Client: The target is a type II toxin-antitoxin system RelE/ParE family toxin from Gemmataceae.

Its sequence is: MSYAVVWAPTAERQLAAVWTAAADRAAVTAASAWLDKRLASDPLRFGRPIDSSVHRSGSFDGLGVEFEVIEDDKRVIVHGVFTVP

The starting minibinder is: SDEDLAELLPERLRAALEGVSFSVRFELFSKVMEAAEEADPGERDAAFDRAVDAGERLLRSRGVSPSKVDAFRSVASDIMSDVRRERFRESLDQ

The predicted pose of the binder on its target:
Amino acid sequence: MSYAVVWAPTAERQLAAVWTAAADRAAVTAASAWLDKRLASDPLRFGRPIDSSVHRSGSFDGLGVEFEVIEDDKRVIVHGVFTVP
Amino acid sequence: SDEDLAELLPERLRAALEGVSFSVRFELFSKVMEAAEEADPGERDAAFDRAVDAGERLLRSRGVSPSKVDAFRSVASDIMSDVRRERFRESLDQ
């Protein structure tokens, strides 16, 4: 893996809330695992920039994440989690 | 409450399982939460046993140290005790 992916405590709590409210909890769990793996590989090509090329949002299967890419450390920090219609 | 548990459990798992990947910790969260939501006391105890067993197998399959597997078991045991007390207290209000 190229990048270490870290989920901030706030993002983990938001994911837990999304999961608890979901009709299909297995789908939420699977989507989060997919995003965790996807962000570890070439995160600057995933999603769209929010206010810079390194502060981005992206989604998979109805689950969205806001993340920051710290190239110097080869690290991605997931700051937020949300649902996508 | 289930809302309180959903806020508390991720933090306890993060503390007990430092260095274990997020996706593994979240699978453990989901197993424990599903067990805790079982309404029937006998079924709930059995569901917790299955969730703990499955969680330990998952952690061992990922090479997680025995001490961290033990820490997960301790977190799950504490959660089970809290759920039992809360549900017993609720039954006395009825």

Consultant: Every structure and binding outcome here is computed rather than measured.

Client: Would mutating Met33 to Arg be a step backward for this binder?

Consultant: Yes, predicted binding worsens. Met33, on the binder's second helix, rests against the target's Trp19, and arginine does too. The contacts alone don't explain the drop, though a charged side chain may suit that aromatic surface less well than a nonpolar one. The starting design remains our template, the best so far and the basis for the next mutation.

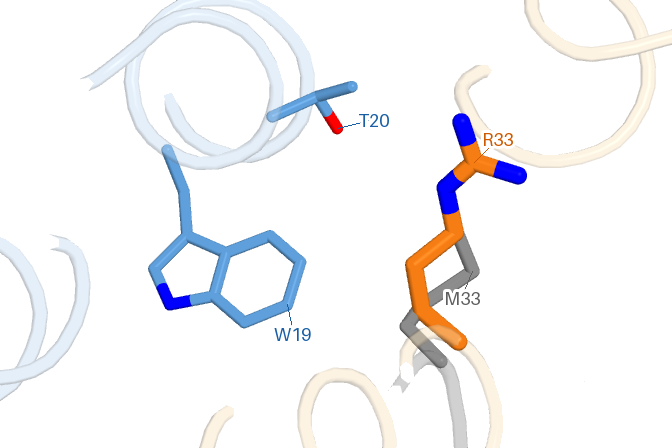
Binder Met33 to Arg beside target Trp19 and Thr20, with the old side chain in gray, the new one in orange and target residues in blue. Each close-up shows one of several predicted models, with close polar atoms joined by dashes; a bond that most other predictions lack is treated as absent in the text.

Client: True or false: the Phe26 to Tyr design would outperform the template.

Consultant: False, it is predicted to underperform badly. Phe26, also on the second helix, nestles among the target's Leu15, Ala16, Trp19 and Thr29. Tyrosine keeps these neighbors except Ala16, and binder Ser23 loses touch with target Ala33. The added hydroxyl probably fits poorly in this largely nonpolar spot. We keep Phe26.

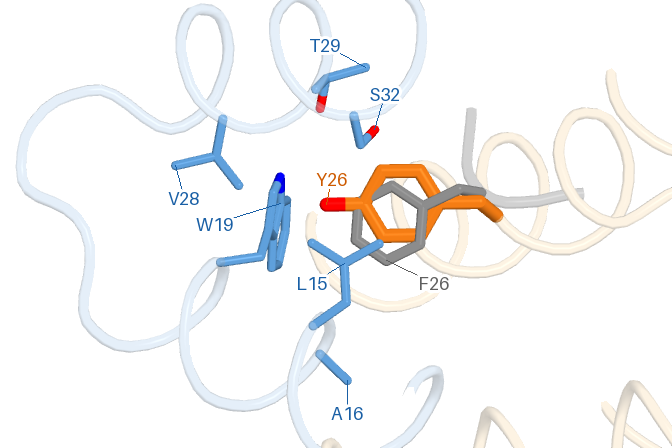
Binder Phe26 to Tyr, with target Leu15, Ala16, Trp19 and Thr29.

Client: Does Phe22 to Tyr represent an improvement in binding?

Consultant: No, a predicted regression. On the same helix, Phe22 lies against the target's Trp7, Glu12, Leu15 and Asp36. Tyrosine gives up Asp36, while binder Ser23 parts from target Ala33 and binder Phe26 from target Ala16. Making room for the hydroxyl may shift this stretch of helix. The template is unchanged.

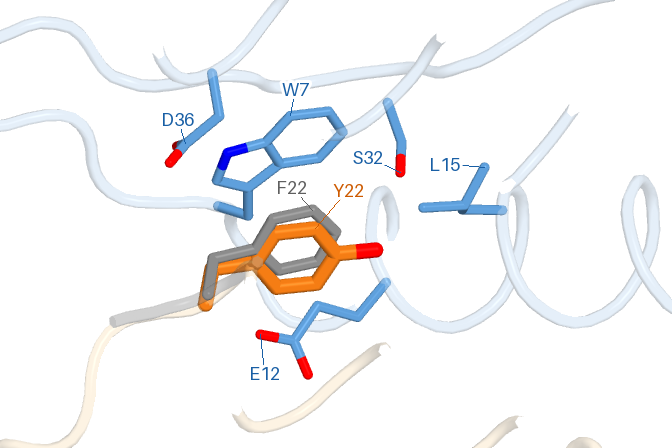
Binder Phe22 to Tyr, with target Trp7, Glu12, Leu15 and Asp36.

Client: If we mutate Phe26 to Arg, would binding suffer?

Consultant: Yes, modelled binding suffers severely. Arginine trades the ring's contacts with target Leu15, Ala16, Trp19 and Thr29 for a hydrogen bond to target Ser32 and contact with target Ala33, which binder Ser23 no longer meets. The new polar bond seems a poor return for vacating a hydrophobic patch, so Phe26 stays.

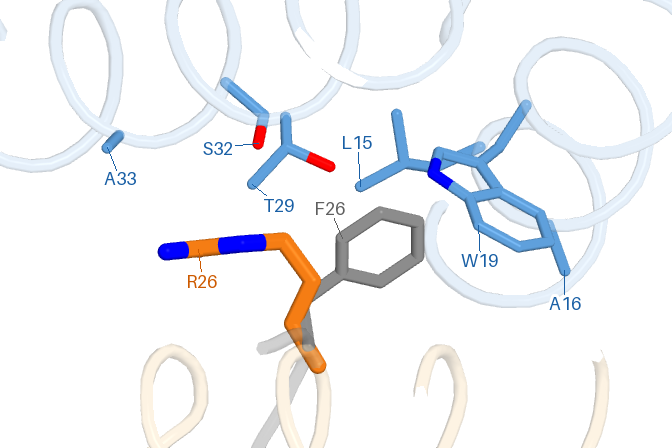
Binder Phe26 to Arg, with target Leu15, Ala16, Trp19, Thr29, Ser32 and Ala33.

Client: Would Glu27 to Arg be a step backward?

Consultant: No, the prediction is more like standing still. Glutamate at this second-helix position only grazes the target's Thr29, as does arginine. With so little contact, even reversing the charge appears to matter little. The template keeps Glu27.

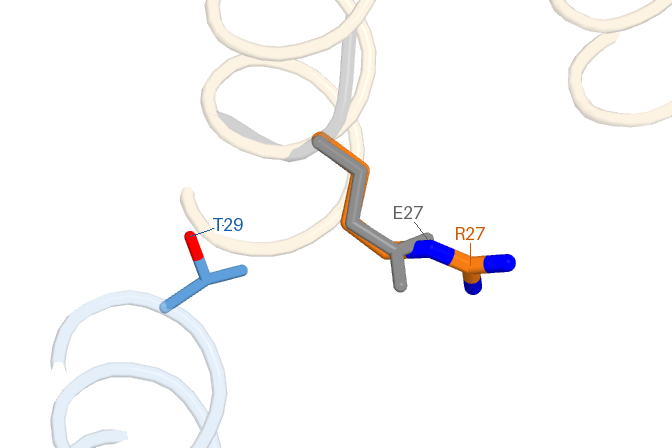
Binder Glu27 to Arg, with target Thr29.

Client: True or false: Ser30 to Phe would outperform the template.

Consultant: False, it is expected to fall far short. Ser30, on the second helix, sits against target Trp19. Phenylalanine also reaches target Thr29, and binder Ala6 meets target Thr20. But binder Phe26 loses both Trp19 and Thr29 of the target, and binder Ser23 loses target Ala33. The new ring seems to compete with Phe26 for the same surface. Ser30 stays.

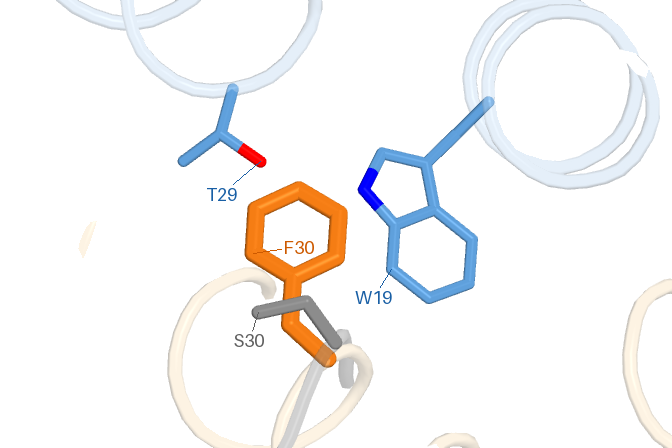
Binder Ser30 to Phe, with target Trp19 and Thr29.

Client: Does the Phe22 to His design represent an improvement?

Consultant: Yes, a predicted improvement. Histidine keeps phenylalanine's contacts with the target's Trp7 and Asp36 and lets go of its Glu12 and Leu15. Lost contacts don't explain a gain, but a smaller, polar ring may be more comfortable near those acidic residues while still lying against the tryptophan. This design becomes the template.

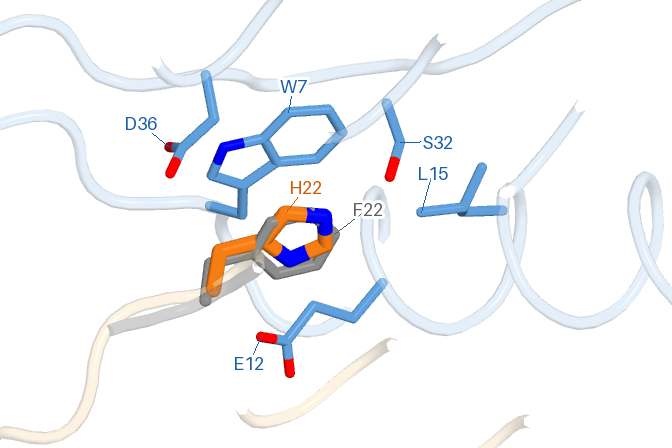
Binder Phe22 to His, with target Trp7, Glu12, Leu15 and Asp36.

Client: If we change Glu7 to Gln, would binding suffer?

Consultant: No, predicted binding actually improves. Glu7, on the binder's first helix, only brushes target Arg13, whereas glutamine hydrogen bonds to that residue's backbone. An amide can donate a hydrogen bond to a backbone carbonyl and a charged carboxylate cannot, which plausibly explains the gain. The template now carries both Gln7 and His22.

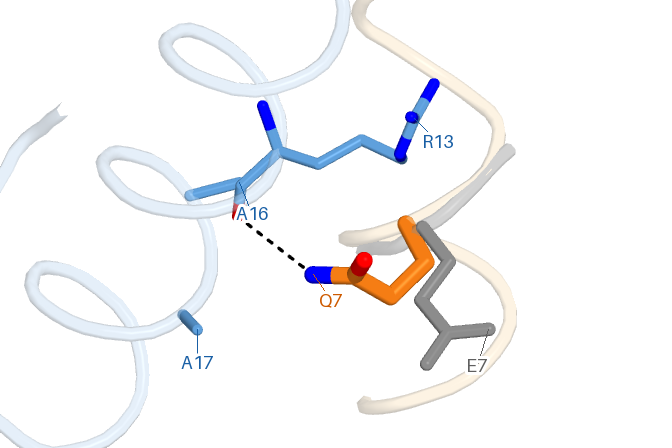
Binder Glu7 to Gln, with target Arg13, Ala16 and Ala17.

Client: Would Ser23 to Lys be a step backward?

Consultant: Yes, computed binding worsens sharply. In the current template, this second-helix serine touches target Ala33 and Asp36, with both side-chain and backbone hydrogen bonds to the aspartate. Lysine retains only the Ala33 contact and forms no salt bridge with Asp36, despite their opposite charges. It is probably too long for such close quarters. We keep Ser23.

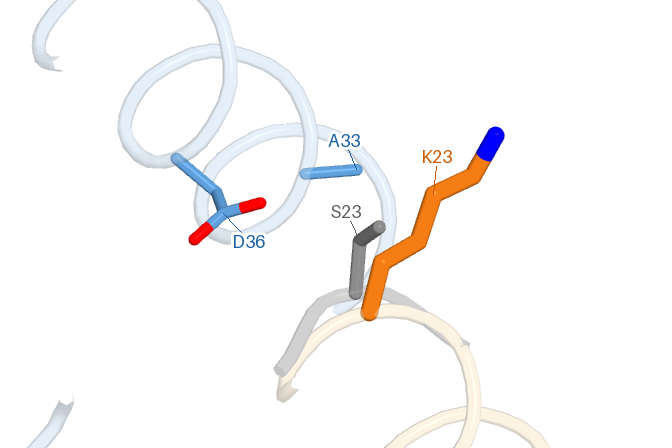
Binder Ser23 to Lys, with target Ala33 and Asp36.

Client: True or false: Glu37 to Asp would outperform the template.

Consultant: False, the two are predicted to tie. Glu37, farther along the second helix, forms a salt bridge with target Arg25, and the shorter aspartate preserves it. Charge may count for more than reach here. The template keeps Glu37.

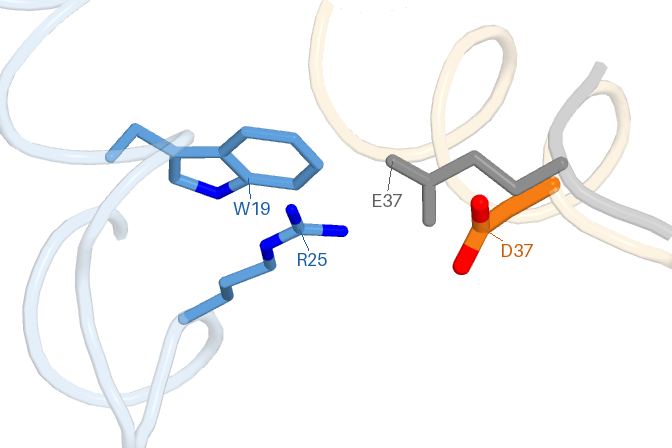
Binder Glu37 to Asp, with target Trp19 and Arg25.

Client: Does Ser30 to Val represent an improvement?

Consultant: No; modelled binding is neither better nor worse. Valine leans on target Trp19 as serine does. Elsewhere, binder His22 leaves target Asp36 to touch and hydrogen bond with target Glu12, and binder Arg14 comes near the like-charged target Arg13. Binder Ser23 loses target Ala33 and the backbone hydrogen bond to target Asp36. These gains and losses may cancel, and we retain Ser30.

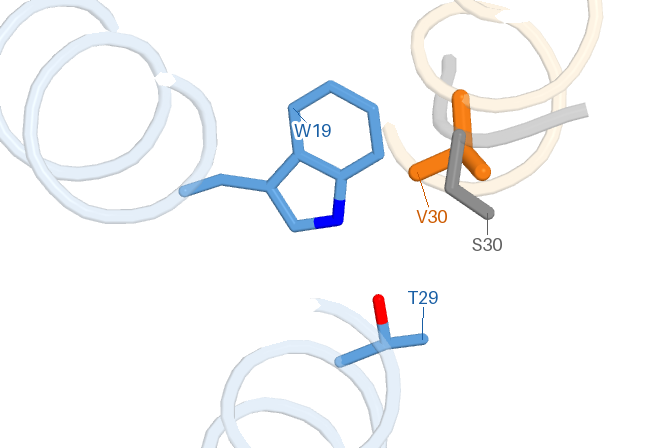
Binder Ser30 to Val, with target Trp19 and Thr29.

Client: If we mutate His22 to Trp, would binding suffer?

Consultant: Yes, it is predicted to suffer greatly. Tryptophan adds the target's Glu12, Leu15 and Ser32 to histidine's partners, Trp7 and Asp36. Binder Ala6 also meets target Thr20, and binder Arg14 hydrogen bonds to the backbone of target Trp7. However, binder Gln7 loses its bond to target Arg13, and binder Ser23 loses target Ala33 and the backbone bond to target Asp36. The bulky ring may reseat the binder unfavorably despite the added contacts. His22 stays.

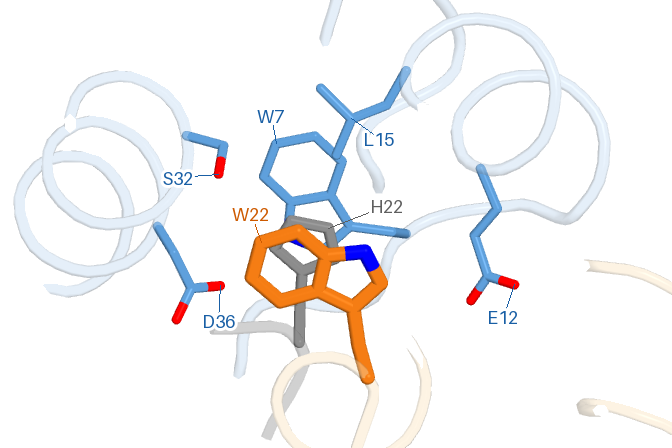
Binder His22 to Trp, with target Trp7, Glu12, Leu15, Ser32 and Asp36.

Client: Would Ser30 to Phe be a step backward now that the binder has Gln7 and His22?

Consultant: Yes, predicted binding worsens on this template too. The ring again adds target Thr29 to serine's contact with target Trp19. Binder Ala6 reaches target Thr20, binder Glu11 forms a salt bridge with target Arg13, and binder Arg14 bonds to the backbone of target Trp7. Against that, binder His22 loses target Asp36, and binder Ser23 loses target Ala33 and the backbone bond to that aspartate. A large ring here seems to unsettle the second helix, so the mutation is dropped.

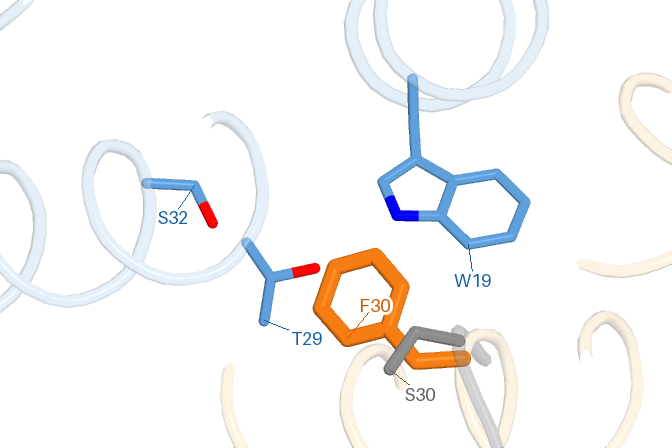
Binder Ser30 to Phe, with target Trp19, Thr29 and Ser32.

Client: True or false: Glu34 to Asn would outperform the template.

Consultant: False, the computed result is a tie. Either side chain at this second-helix position touches target Trp19, so the charge appears dispensable. Binder Ser23 loses its hydrogen bonds to target Asp36 at no evident cost, a caution against blaming other setbacks on those bonds alone. We keep Glu34.

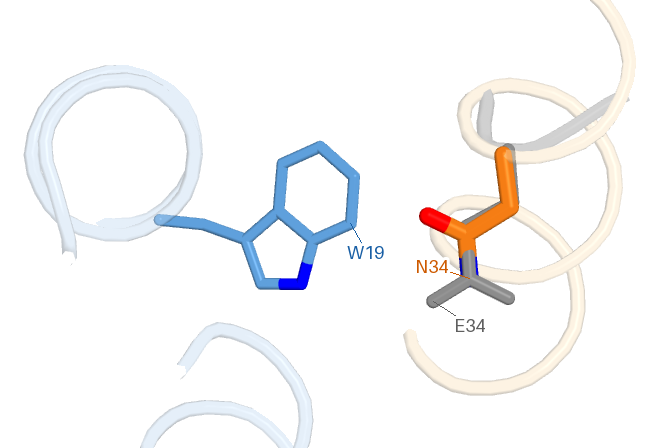
Binder Glu34 to Asn, with target Trp19.

Client: Does Met80 to Gln represent an improvement?

Consultant: No; predicted binding is about the same. This position is on the binder's fourth helix, where neither residue makes lasting contact with the target, which probably explains the indifference. The template keeps Met80.

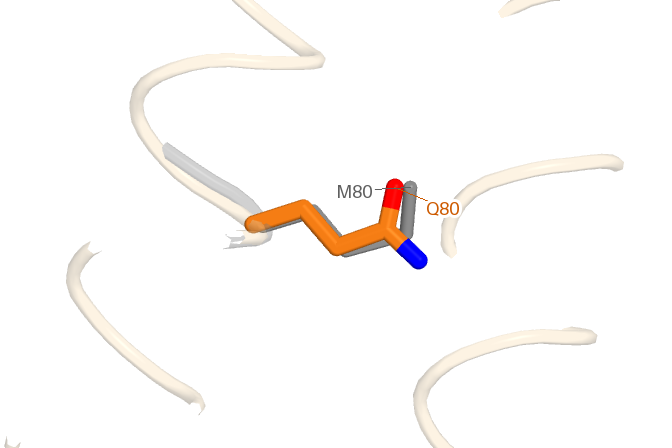
Binder Met80 to Gln, with no target residue near enough to be drawn.

Client: If we change His22 to Ser, would binding suffer?

Consultant: Yes, it is expected to suffer badly. Serine still touches target Trp7 and gains hydrogen bonds to its backbone and to target Glu12, but gives up target Asp36. Binder Gln7 loses its bond to target Arg13, and binder Ser23 loses target Ala33 and the backbone bond to target Asp36. Polarity alone seems unable to replace the ring's shape and size. His22 stays.

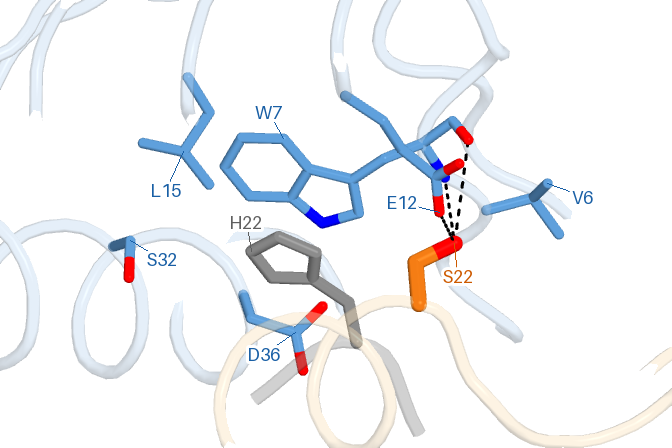
Binder His22 to Ser, with target Trp7, Glu12, Leu15 and Asp36.

Client: Which design is best overall?

Consultant: The one combining Phe22 to His and Glu7 to Gln. It is predicted to bind better than the starting design, and its interface is modelled with confidence.

Its sequence is: SDEDLAQLLPERLRAALEGVSHSVRFELFSKVMEAAEEADPGERDAAFDRAVDAGERLLRSRGVSPSKVDAFRSVASDIMSDVRRERFRESLDQ

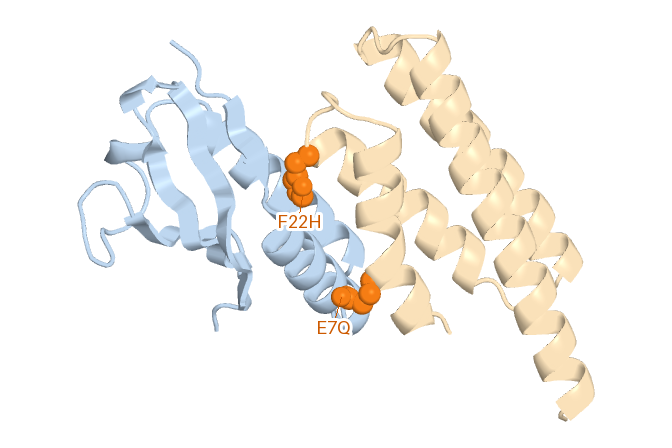
The whole final complex, with the target in pale blue, the binder in pale orange and the mutated binder side chains, Gln7 and His22, as orange spheres.

Client: What does this target want from a binder?

Consultant: The predictions favor an interface carried mainly by the binder's second helix, with a nonpolar center. Binder Phe26 covers the target's Leu15, Ala16, Trp19 and Thr29, while binder Phe29 and Met33 join it around the tryptophan. Near target Trp7 and Asp36, they favor a compact polar ring at binder position 22, as in histidine, and a small serine at 23. On the first helix, they favor a glutamine at 7 that can bond to the backbone of target Arg13.

Complementary charges flank that center in the model. Binder Arg14 and Arg25 pair with target Glu12, although, as with binder Phe29, no mutation tests their worth. Either acidic residue at binder position 37 pairs with target Arg25.

The mutations at binder positions 27, 34 and 80 make little predicted difference, and position 30 accepts serine or valine. The predictions favor avoiding tyrosine or arginine at 26, arginine at 33, lysine at 23, phenylalanine at 30, and tyrosine, tryptophan or serine at 22, even where these create new contacts.